An alanine on a short helix lies at the hub of this binding site, its small side chain letting all three loops of a nanobody (VHH) come close. The target is the sigma subunit of a land plant AP complex, possibly a single domain of it. Nothing here is measured in a lab: the structures are computed, and every effect is judged from the modelled interface.

Target sequence: MIQAVMVISTLGKPRLLKFYNFQDSEKHQELVRGVFQLLSARPEGVSNFVEADAIFGPGTRLVYKHLATLYFVFVFDSSENELAMLDLVQVFVETLNRCFKNVCELDIVFNFNKVQ

Starting nanobody: EVQLVESGGGVVQPGGSLRLSCAASGSIDKPLAMAWYRQAPGKQRELVALINLIGRIFSADSVKGRFTISRVNAKDTVYLQMNSLRPEDTALYYCYMKAFQGGRIRKYWGQGTLVTVSS

A model of the two together, with the target as the first chain:
């Protein structure tokens, strides 16, 4: 199960946040800071998969893609396939990249929960 | 170098209680999670309980309702209150901390404290 989706700048500013498990919004900024610390502490050229247990609990991992000034992050538990999650983050990044150049369905897809 | 020091282990009868404690030997820049693991003879190390960055508690199903992890506010100290102890809880209990330290994510383990539950 996906626990969270994040887009965070390389300066640590959140651009998009969706939490599926941690609904206490006053804690969200601390979770974002924790994720940023995990990402910014990584050496160059290492795996895009990071243990997230300290932030999201046991058995959680995250996958990320760094593109330009942004980190694109998916947090998931052990029920998810890592290769499928890697493909998902890649598709997500490609879709967002198209959105910056053209009117895009991603705002519609990500905002379908906002229609409430 | 920072070391975790456990205490509170011992021999106790079934149904009894123990309180384990763990403290860091030095200053930690930012603790991210603290936890207790245990390893019974001939078995793999397993998570008992973890307290995460925002204070949310995660416990193994085998200890829910019996064991309580807690953390002293803003300190590098964690406790495990163990109640209704059973012989299958006999194990070496390790303190664990994941922290941001010196610009890196680091994992720290204690040396372990032995808990024996026997009549």
């Amino acid at each position: 199960m996906i626990q969270a989706v994040m887009v965070i700048s390389t300066l640590g500013k959140p651009r998009l946040l969706k939490f599926y498990n941690f609904q206490d919004s006053e804690k969200h900024q601390e979770l974002v800071r924790g994720v940023f610390q995990l990402l910014s502490a990584r050496p160059e050229g290492v795996s895009n998969f990071v243990e997230a247990d300290a932030i999201f609990g046991p058995g959680t991992r995250l996958v990320y893609k760094h593109l330009a000034t942004l980190y694109f992050v998916f947090v998931f538990d052990s029920s998810e396939n890592e290769l499928a999650m890697l493909d998902l983050v890649q598709v997500f990044v490609e879709t967002l990249n198209r959105c910056f150049k053209n009117v895009c369905e991603l705002d519609i897809v990500f905002n379908f929960n906002k229609v409430q | 170098e920072v070391q975790l020091v456990e205490s509170g282990g011992g021999v106790v009868q079934p149904g009894g209680s123990l309180r384990l404690s763990c403290a860091a030997s030095g200053s930690i820049d930012k603790p991210l999670a603290m936890a207790w693991y245990r390893q019974a003879p001939g078995k793999q190390r397993e998570l008992v309980a973890l307290i995460n960055l925002i204070g949310r508690i995660f416990s193994a199903d085998s200890v829910k309702g019996r064991f309580t992890i807690s953390r002293v506010n803003a300190k590098d100290t964690v406790y495990l209150q163990m109640n209704s102890l059973r012989p299958e809880d006999t194990a070496l209990y390790y303190c664990y901390m994941k922290a941001f330290q010196g610009g890196r994510i680091r994992k720290y383990w204690g040396q372990g404290t032995l808990v024996t539950v026997s009549s």

Numbering runs sequentially along each chain, without an antibody scheme. The alanine is the target's Ala54, touched by the binder's Ala33 in CDR1, Leu53 in CDR2 and Lys98 in CDR3. Nearby, the target offers acidic Glu51 and Asp53, loops bearing Phe22 and Pro58, and a helix that includes Lys27 through Ala41. All edits are made in the binder, and each trial is compared with the parent, the best design so far.

Trial 1 puts phenylalanine in place of Leu32, and predicted binding is weaker. The leucine only grazes the target's Gln37 and Ala54. A larger ring might reach farther, but the variant has no reliable placement on the target, so its contacts cannot explain the loss.

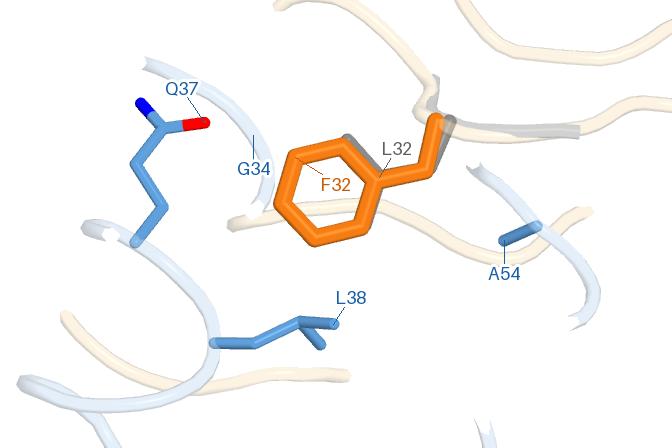
Phenylalanine in place of Leu32 near the target's Gln37 and Ala54, with the old side chain gray, the new one orange and target residues blue. Dashes in these pictures mark polar contacts in a single prediction; the text goes by what most predictions agree on, which may be fewer bonds.

Trial 2 combines valine in place of Leu53, tyrosine in place of Phe100 and proline in place of Ile105. The set is expected to hurt binding greatly. In the parent, Leu53 lies against the target's Glu30 and Ile55 and makes a backbone-to-backbone hydrogen bond with its Ala54. Phe100 rests on the target's Gln37, and Ile105 on its Leu38 and Ala41. Valine shortens a side chain and proline constrains the backbone, but with the new pose uncertain, no edit can be singled out.

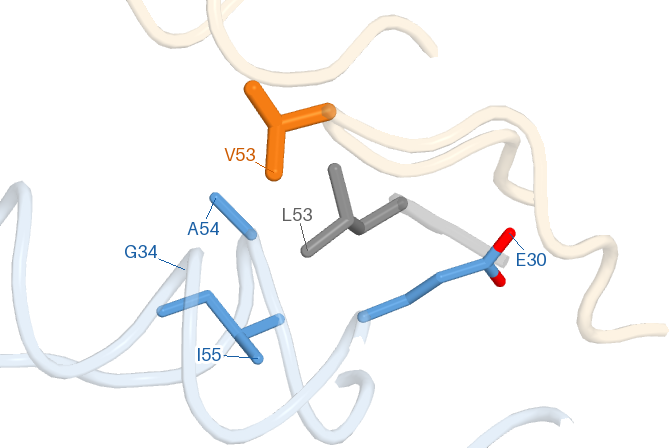
Valine in place of Leu53, with the target's Glu30, Ala54 and Ile55.

With valine in place of Ala33, trial 3 is expected to be a weaker binder. The alanine touches the target's Ala54, and valine reaches its Asp53 as well. Extra contact need not be favorable: a branched, nonpolar group probably crowds this spot or shields the carboxylate from water.

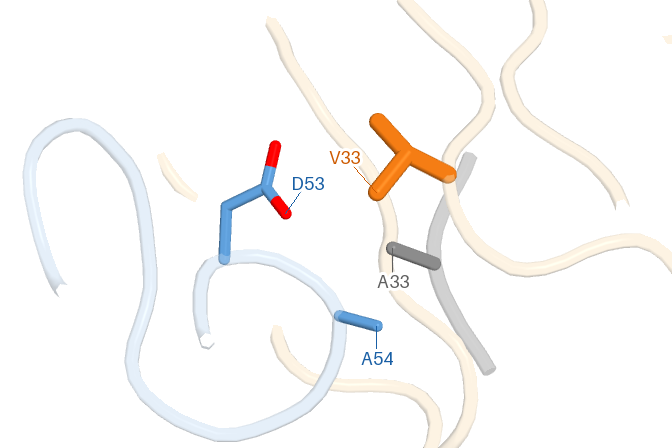
Valine in place of Ala33, beside the target's Asp53 and Ala54.

In trial 4, phenylalanine in place of Leu53 is predicted to impair binding severely. No trustworthy pose remains. Since the leucine fits against the target's Glu30 and Ile55 while its backbone bonds to Ala54, a rigid ring may be too bulky for so close an approach.

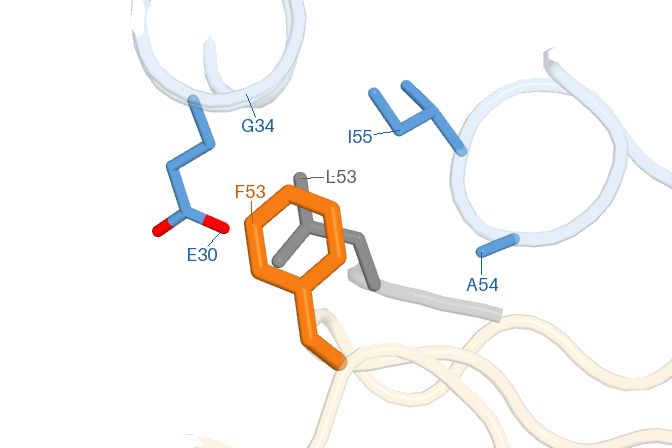
Phenylalanine in place of Leu53, near the target's Glu30, Ala54 and Ile55.

Trial 5 brings glutamate in place of Ile54, tyrosine in place of Phe58, leucine in place of Phe100 and valine in place of Ile105. Predicted binding is far weaker, and the docking is uncertain. Ile54 normally nestles among the target's Phe22, Lys27, Glu30 and Leu31, while Phe58 covers its Gly57 and Pro58. Putting an acid into a largely nonpolar patch beside another acid is a plausible cause, although the other edits may contribute.

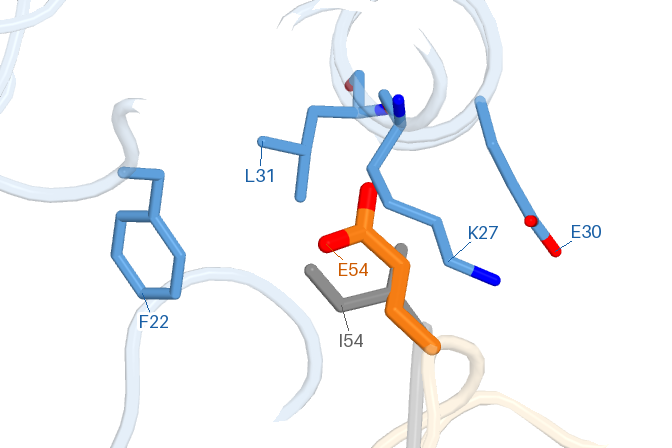
Glutamate in place of Ile54, overlaid on the parent's pose among the target's Phe22, Lys27, Glu30 and Leu31.

Trial 6 has tyrosine in place of Phe100 on its own, and predicted binding is stronger. The ring stays on the target's Gln37 and now meets Ala41 too. Elsewhere, the binder's Arg56 gains a hydrogen bond to the backbone of the target's Asn21, and the binder's Phe58 reaches the target's Phe56. The hydroxyl probably extends coverage of the helix while suiting its polar surroundings. This also points to the valine or proline as the trouble in trial 2. The Tyr100 design becomes the parent.

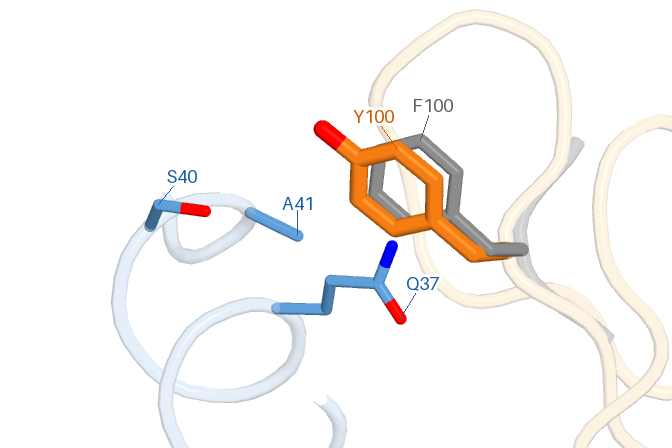
Tyrosine in place of Phe100, with the target's Gln37, Ser40 and Ala41.

Trial 7 places serine in place of Ala33, tyrosine in place of Arg56, valine in place of Phe58 and phenylalanine in place of Arg104. It is expected to be a much weaker binder. Arg104 only skims the target's Ala41, but Arg56 engages its Asn21 and Phe22, and Phe58 spans its Phe56, Gly57 and Pro58. Disturbing these CDR2 contacts may matter most, though there is no dependable pose in which to check.

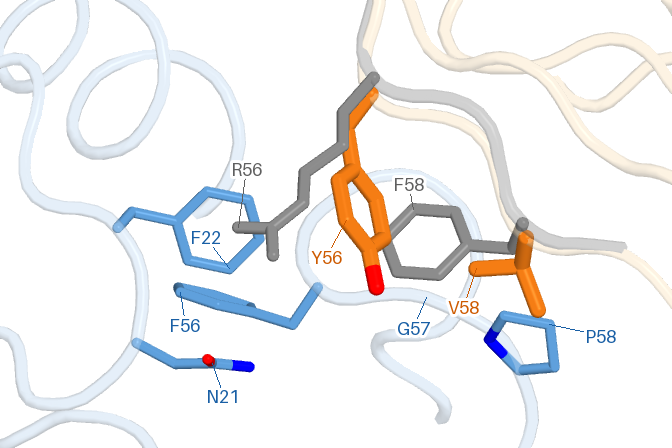
Tyrosine in place of Arg56 and valine in place of Phe58, overlaid on the parent's pose near the target's Asn21, Phe22, Gly57 and Pro58.

Leucine in place of Ala33, arginine in place of Lys98 and arginine in place of Lys107 make up trial 8, which is predicted to impair binding sharply. In the parent, both lysines form salt bridges with the target's Glu51, and Lys98 also pairs with its Asp53. Arginine keeps the charge but changes its shape and reach, while leucine adds bulk where valine was already unfavorable. Either could explain why the variant finds no settled position.

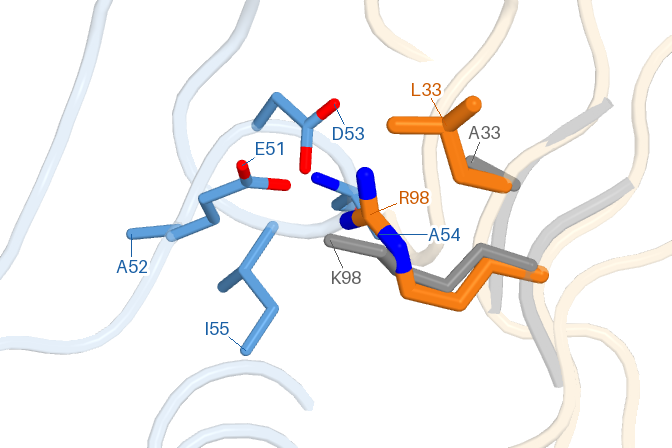
Arginine in place of Lys98 and leucine in place of Ala33, overlaid on the parent's pose by the target's Glu51, Asp53 and Ala54.

Trial 9 uses alanine in place of Phe58, and predicted binding is much weaker. The complex is no longer modelled convincingly. Glycine and proline give a flat ring good surfaces to lie on, and a methyl group presumably cannot cover the target's Phe56, Gly57 and Pro58 as the phenylalanine does.

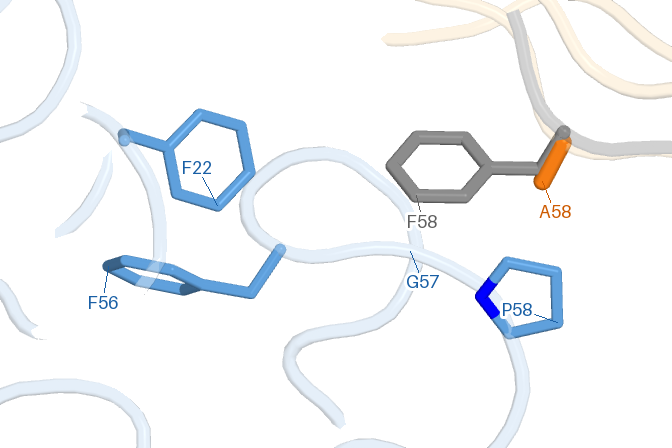
Alanine in place of Phe58, overlaid on the parent's pose next to the target's Phe22, Phe56, Gly57 and Pro58.

Histidine in place of Asn52, in trial 10, is expected to hurt considerably. The asparagine hydrogen-bonds to the backbone of the target's Ile55. Histidine can form such bonds too, but a backbone partner has little freedom to adjust, and the larger ring probably misses the geometry. The variant's own pose is too doubtful to confirm this.

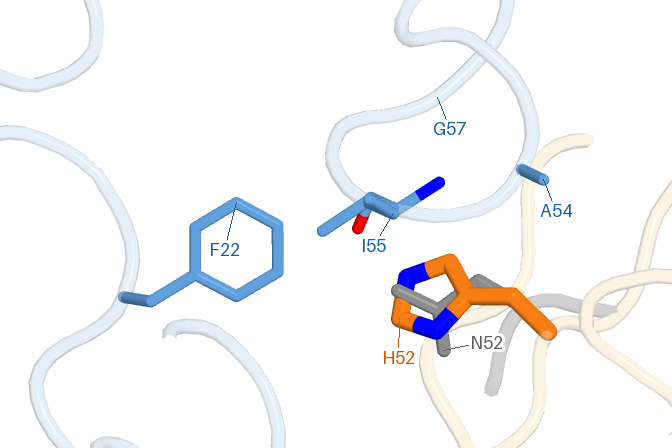
Histidine in place of Asn52, overlaid on the parent's pose beside the target's Ala54, Ile55 and Gly57.

Trial 11 joins histidine in place of Leu50, asparagine in place of Leu53 and histidine in place of Lys98. Predicted binding is far weaker, with no clear docking. Leu50 only brushes the target's Asp53, whereas Leu53 sits against its Glu30, Leu31 and Ile55. Asparagine makes that nonpolar contact polar, and the mostly neutral histidine gives up the charge of Lys98. These effects cannot be separated here.

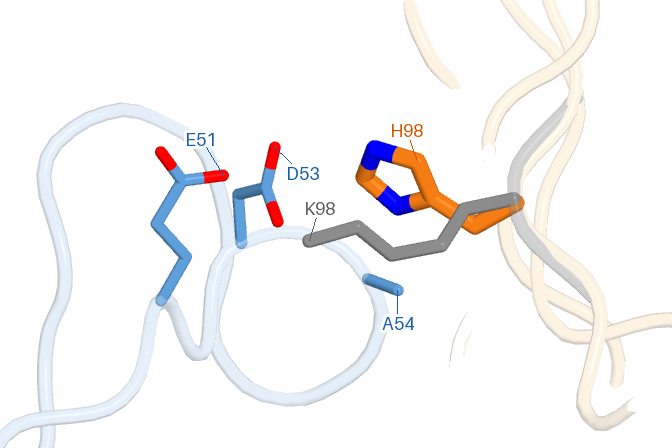
Histidine in place of Lys98, overlaid on the parent's pose near the target's Glu51, Asp53 and Ala54.

For trial 12, the edits are arginine in place of Lys30, isoleucine in place of Leu53 and leucine in place of Ile54. A much weaker binder is expected. Lys30 lies on the target's Gln37, close to the like charge of its Arg33, and arginine retains that repulsion. The other edits only move a side-chain branch, which may spoil the fit around the target's Leu31. The pose is unreliable, so this remains an inference, but conservative edits are evidently not always harmless.

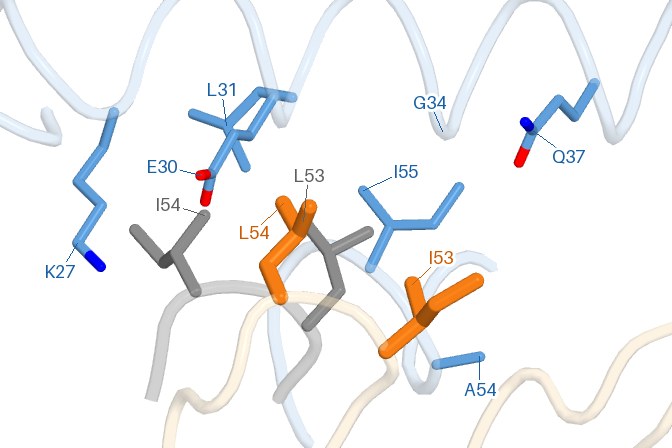
Leucine in place of Ile54 and isoleucine in place of Leu53, with the target's Lys27, Glu30, Leu31 and Ile55.

Trial 13 takes glycine in place of Ala33, lysine in place of Arg56 and valine in place of Ile105, and is predicted to improve binding. Each new residue does less: Gly33 hardly meets the target's Ala54, Lys56 keeps its Phe22 but drops the bond to Asn21, and Val105 keeps its Leu38 but leaves Ala41. The binder's Phe58 also loses the target's Phe56.

The gains lie elsewhere. The binder's Leu50 now contacts the target's Pro58, its Asn52 settles against the target's Ile55, and its framework Tyr96 hydrogen-bonds to the target's Asp53. Smaller side chains may let the surfaces seat better, though no single edit earns the credit. All three pass into the new parent.

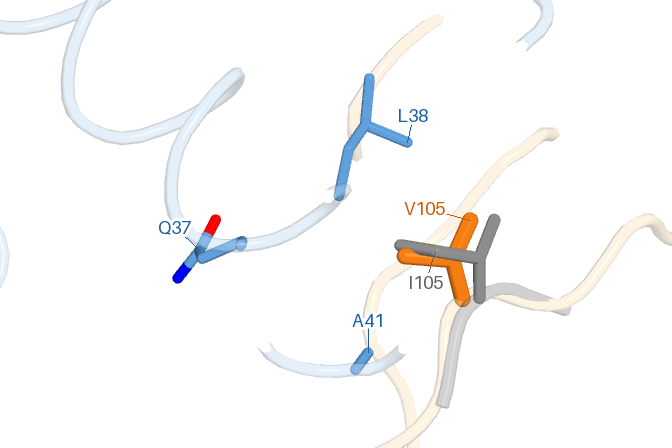
Valine in place of Ile105, by the target's Gln37, Leu38 and Ala41.

In trial 14, tyrosine in place of Leu50, glycine in place of Lys98 and asparagine in place of Gly103 are expected to hurt badly. Leu50 now fits against the target's Asp53 and Pro58, where tyrosine may be too large. Glycine removes everything the Lys98 side chain offers the target's Glu51, Asp53 and Ala54, while Gly103 has only a glancing contact with its Ala41. Lacking a credible pose, we cannot divide the blame.

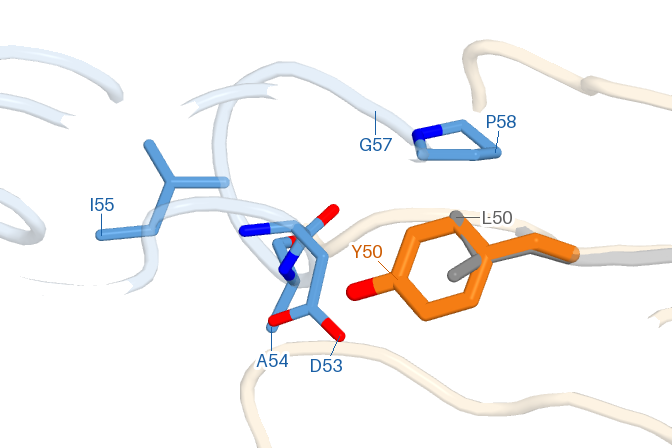
Tyrosine in place of Leu50, overlaid on the parent's pose near the target's Asp53, Ala54 and Pro58.

Trial 15 introduces methionine in place of Gly33, tryptophan in place of Gly103 and tyrosine in place of Val105. Predicted binding is much weaker. Met33 presses on the target's Asp53 and Ala54, as valine did. Trp103 finds no lasting partner, and Tyr105 touches only the target's Leu38, as Val105 does. The binder's Tyr96 loses its hydrogen bond to Asp53, and its Lys98 loses one to the Glu51 backbone. Although the binder's Lys30 moves clear of the target's Arg33, the added bulk seems to unseat the polar contacts.

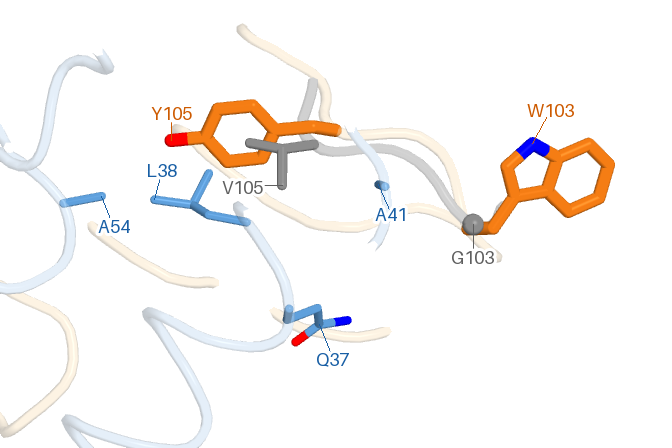
Tyrosine in place of Val105 and tryptophan in place of Gly103, near the target's Gln37, Leu38 and Ala41.

Trial 16 combines leucine in place of Lys30, isoleucine in place of Pro31, phenylalanine in place of Leu32 and histidine in place of Lys98. It is expected to be a stronger binder. Leu30 keeps the contact with the target's Gln37 without repelling its Arg33. Ile31, like the proline, has no steady partner, but Phe32 now lies among the target's Gly34, Gln37, Leu38 and Ile55, where the glycine leaves room for a ring. His98 retains the target's Ala54 while giving up the bonds to Glu51 and Asp53.

CDR2 adjusts as well. Leu50 trades the target's Pro58 for its Ala54, Phe58 regains its Phe56, and Leu53 loses both the Glu30 contact and the backbone bond. Phe32 alone was unfavorable in trial 1, so its setting seems to matter; perhaps replacing the proline frees CDR1 to position the ring. The four edits go forward together as the parent.

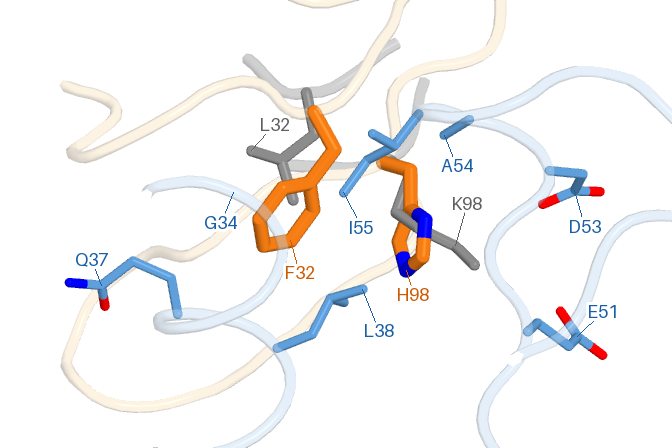
Phenylalanine in place of Leu32 and histidine in place of Lys98, with the target's Gly34, Gln37, Leu38, Asp53 and Ile55.

With asparagine in place of Gly55, arginine in place of Gly102 and glutamate in place of Arg106, trial 17 leaves predicted binding essentially unchanged. None of these positions holds a contact with the target before or after, which probably explains the tolerance. The binder's Leu53 returns to the target's Glu30 without evident benefit, and the parent stays.

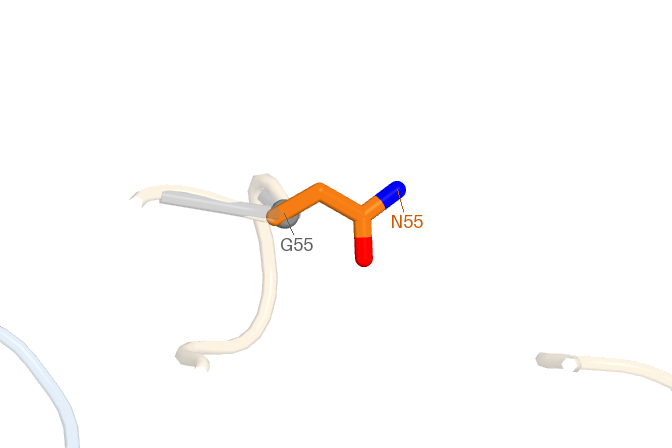
Asparagine in place of Gly55, with no target residue near enough to draw.

The best design is therefore that of trial 16, carrying Leu30, Ile31, Phe32, Gly33, Lys56, His98, Tyr100 and Val105. Its interface is modelled with confidence, and its predicted binding is far stronger than the starting nanobody's.

Final nanobody: EVQLVESGGGVVQPGGSLRLSCAASGSIDLIFGMAWYRQAPGKQRELVALINLIGKIFSADSVKGRFTISRVNAKDTVYLQMNSLRPEDTALYYCYMHAYQGGRVRKYWGQGTLVTVSS

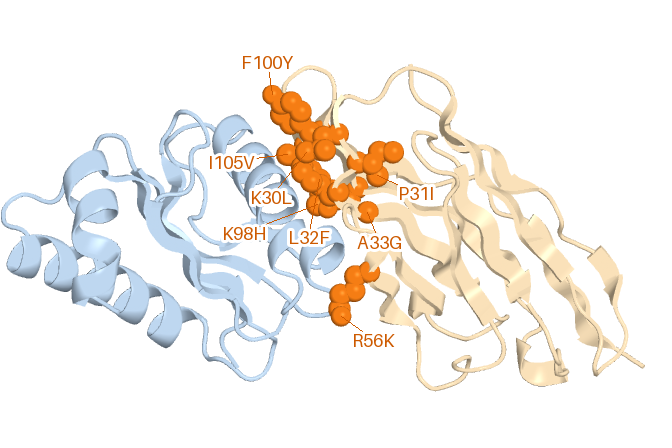
The whole final complex, with the target pale blue, the binder pale orange and side chains that differ from the start as orange spheres.

For this target, the predictions favor closely fitted, mostly nonpolar contacts. In CDR2, they favor a small amide at Asn52 for the backbone of the target's Ile55, aliphatic Leu53 and Ile54 against its Ile55 and Leu31, and an aromatic ring at position 58 over its Phe22, Gly57 and Pro58. Along the target's Gly34 to Ala41, they favor Tyr100 and a modest side chain at binder position 105, with Phe32 supported only alongside its companion edits, including uncharged Leu30. The binder's Lys107 keeps a salt bridge to the target's Glu51, while the charge at binder position 98 appears dispensable in that same combination.

The predictions argue against shrinking the binder's Phe58, putting rings at its positions 52 or 53 and, less directly, placing an acid at its position 54. Binder position 33 is best left as glycine or alanine, giving room to the target's Asp53 and Ala54.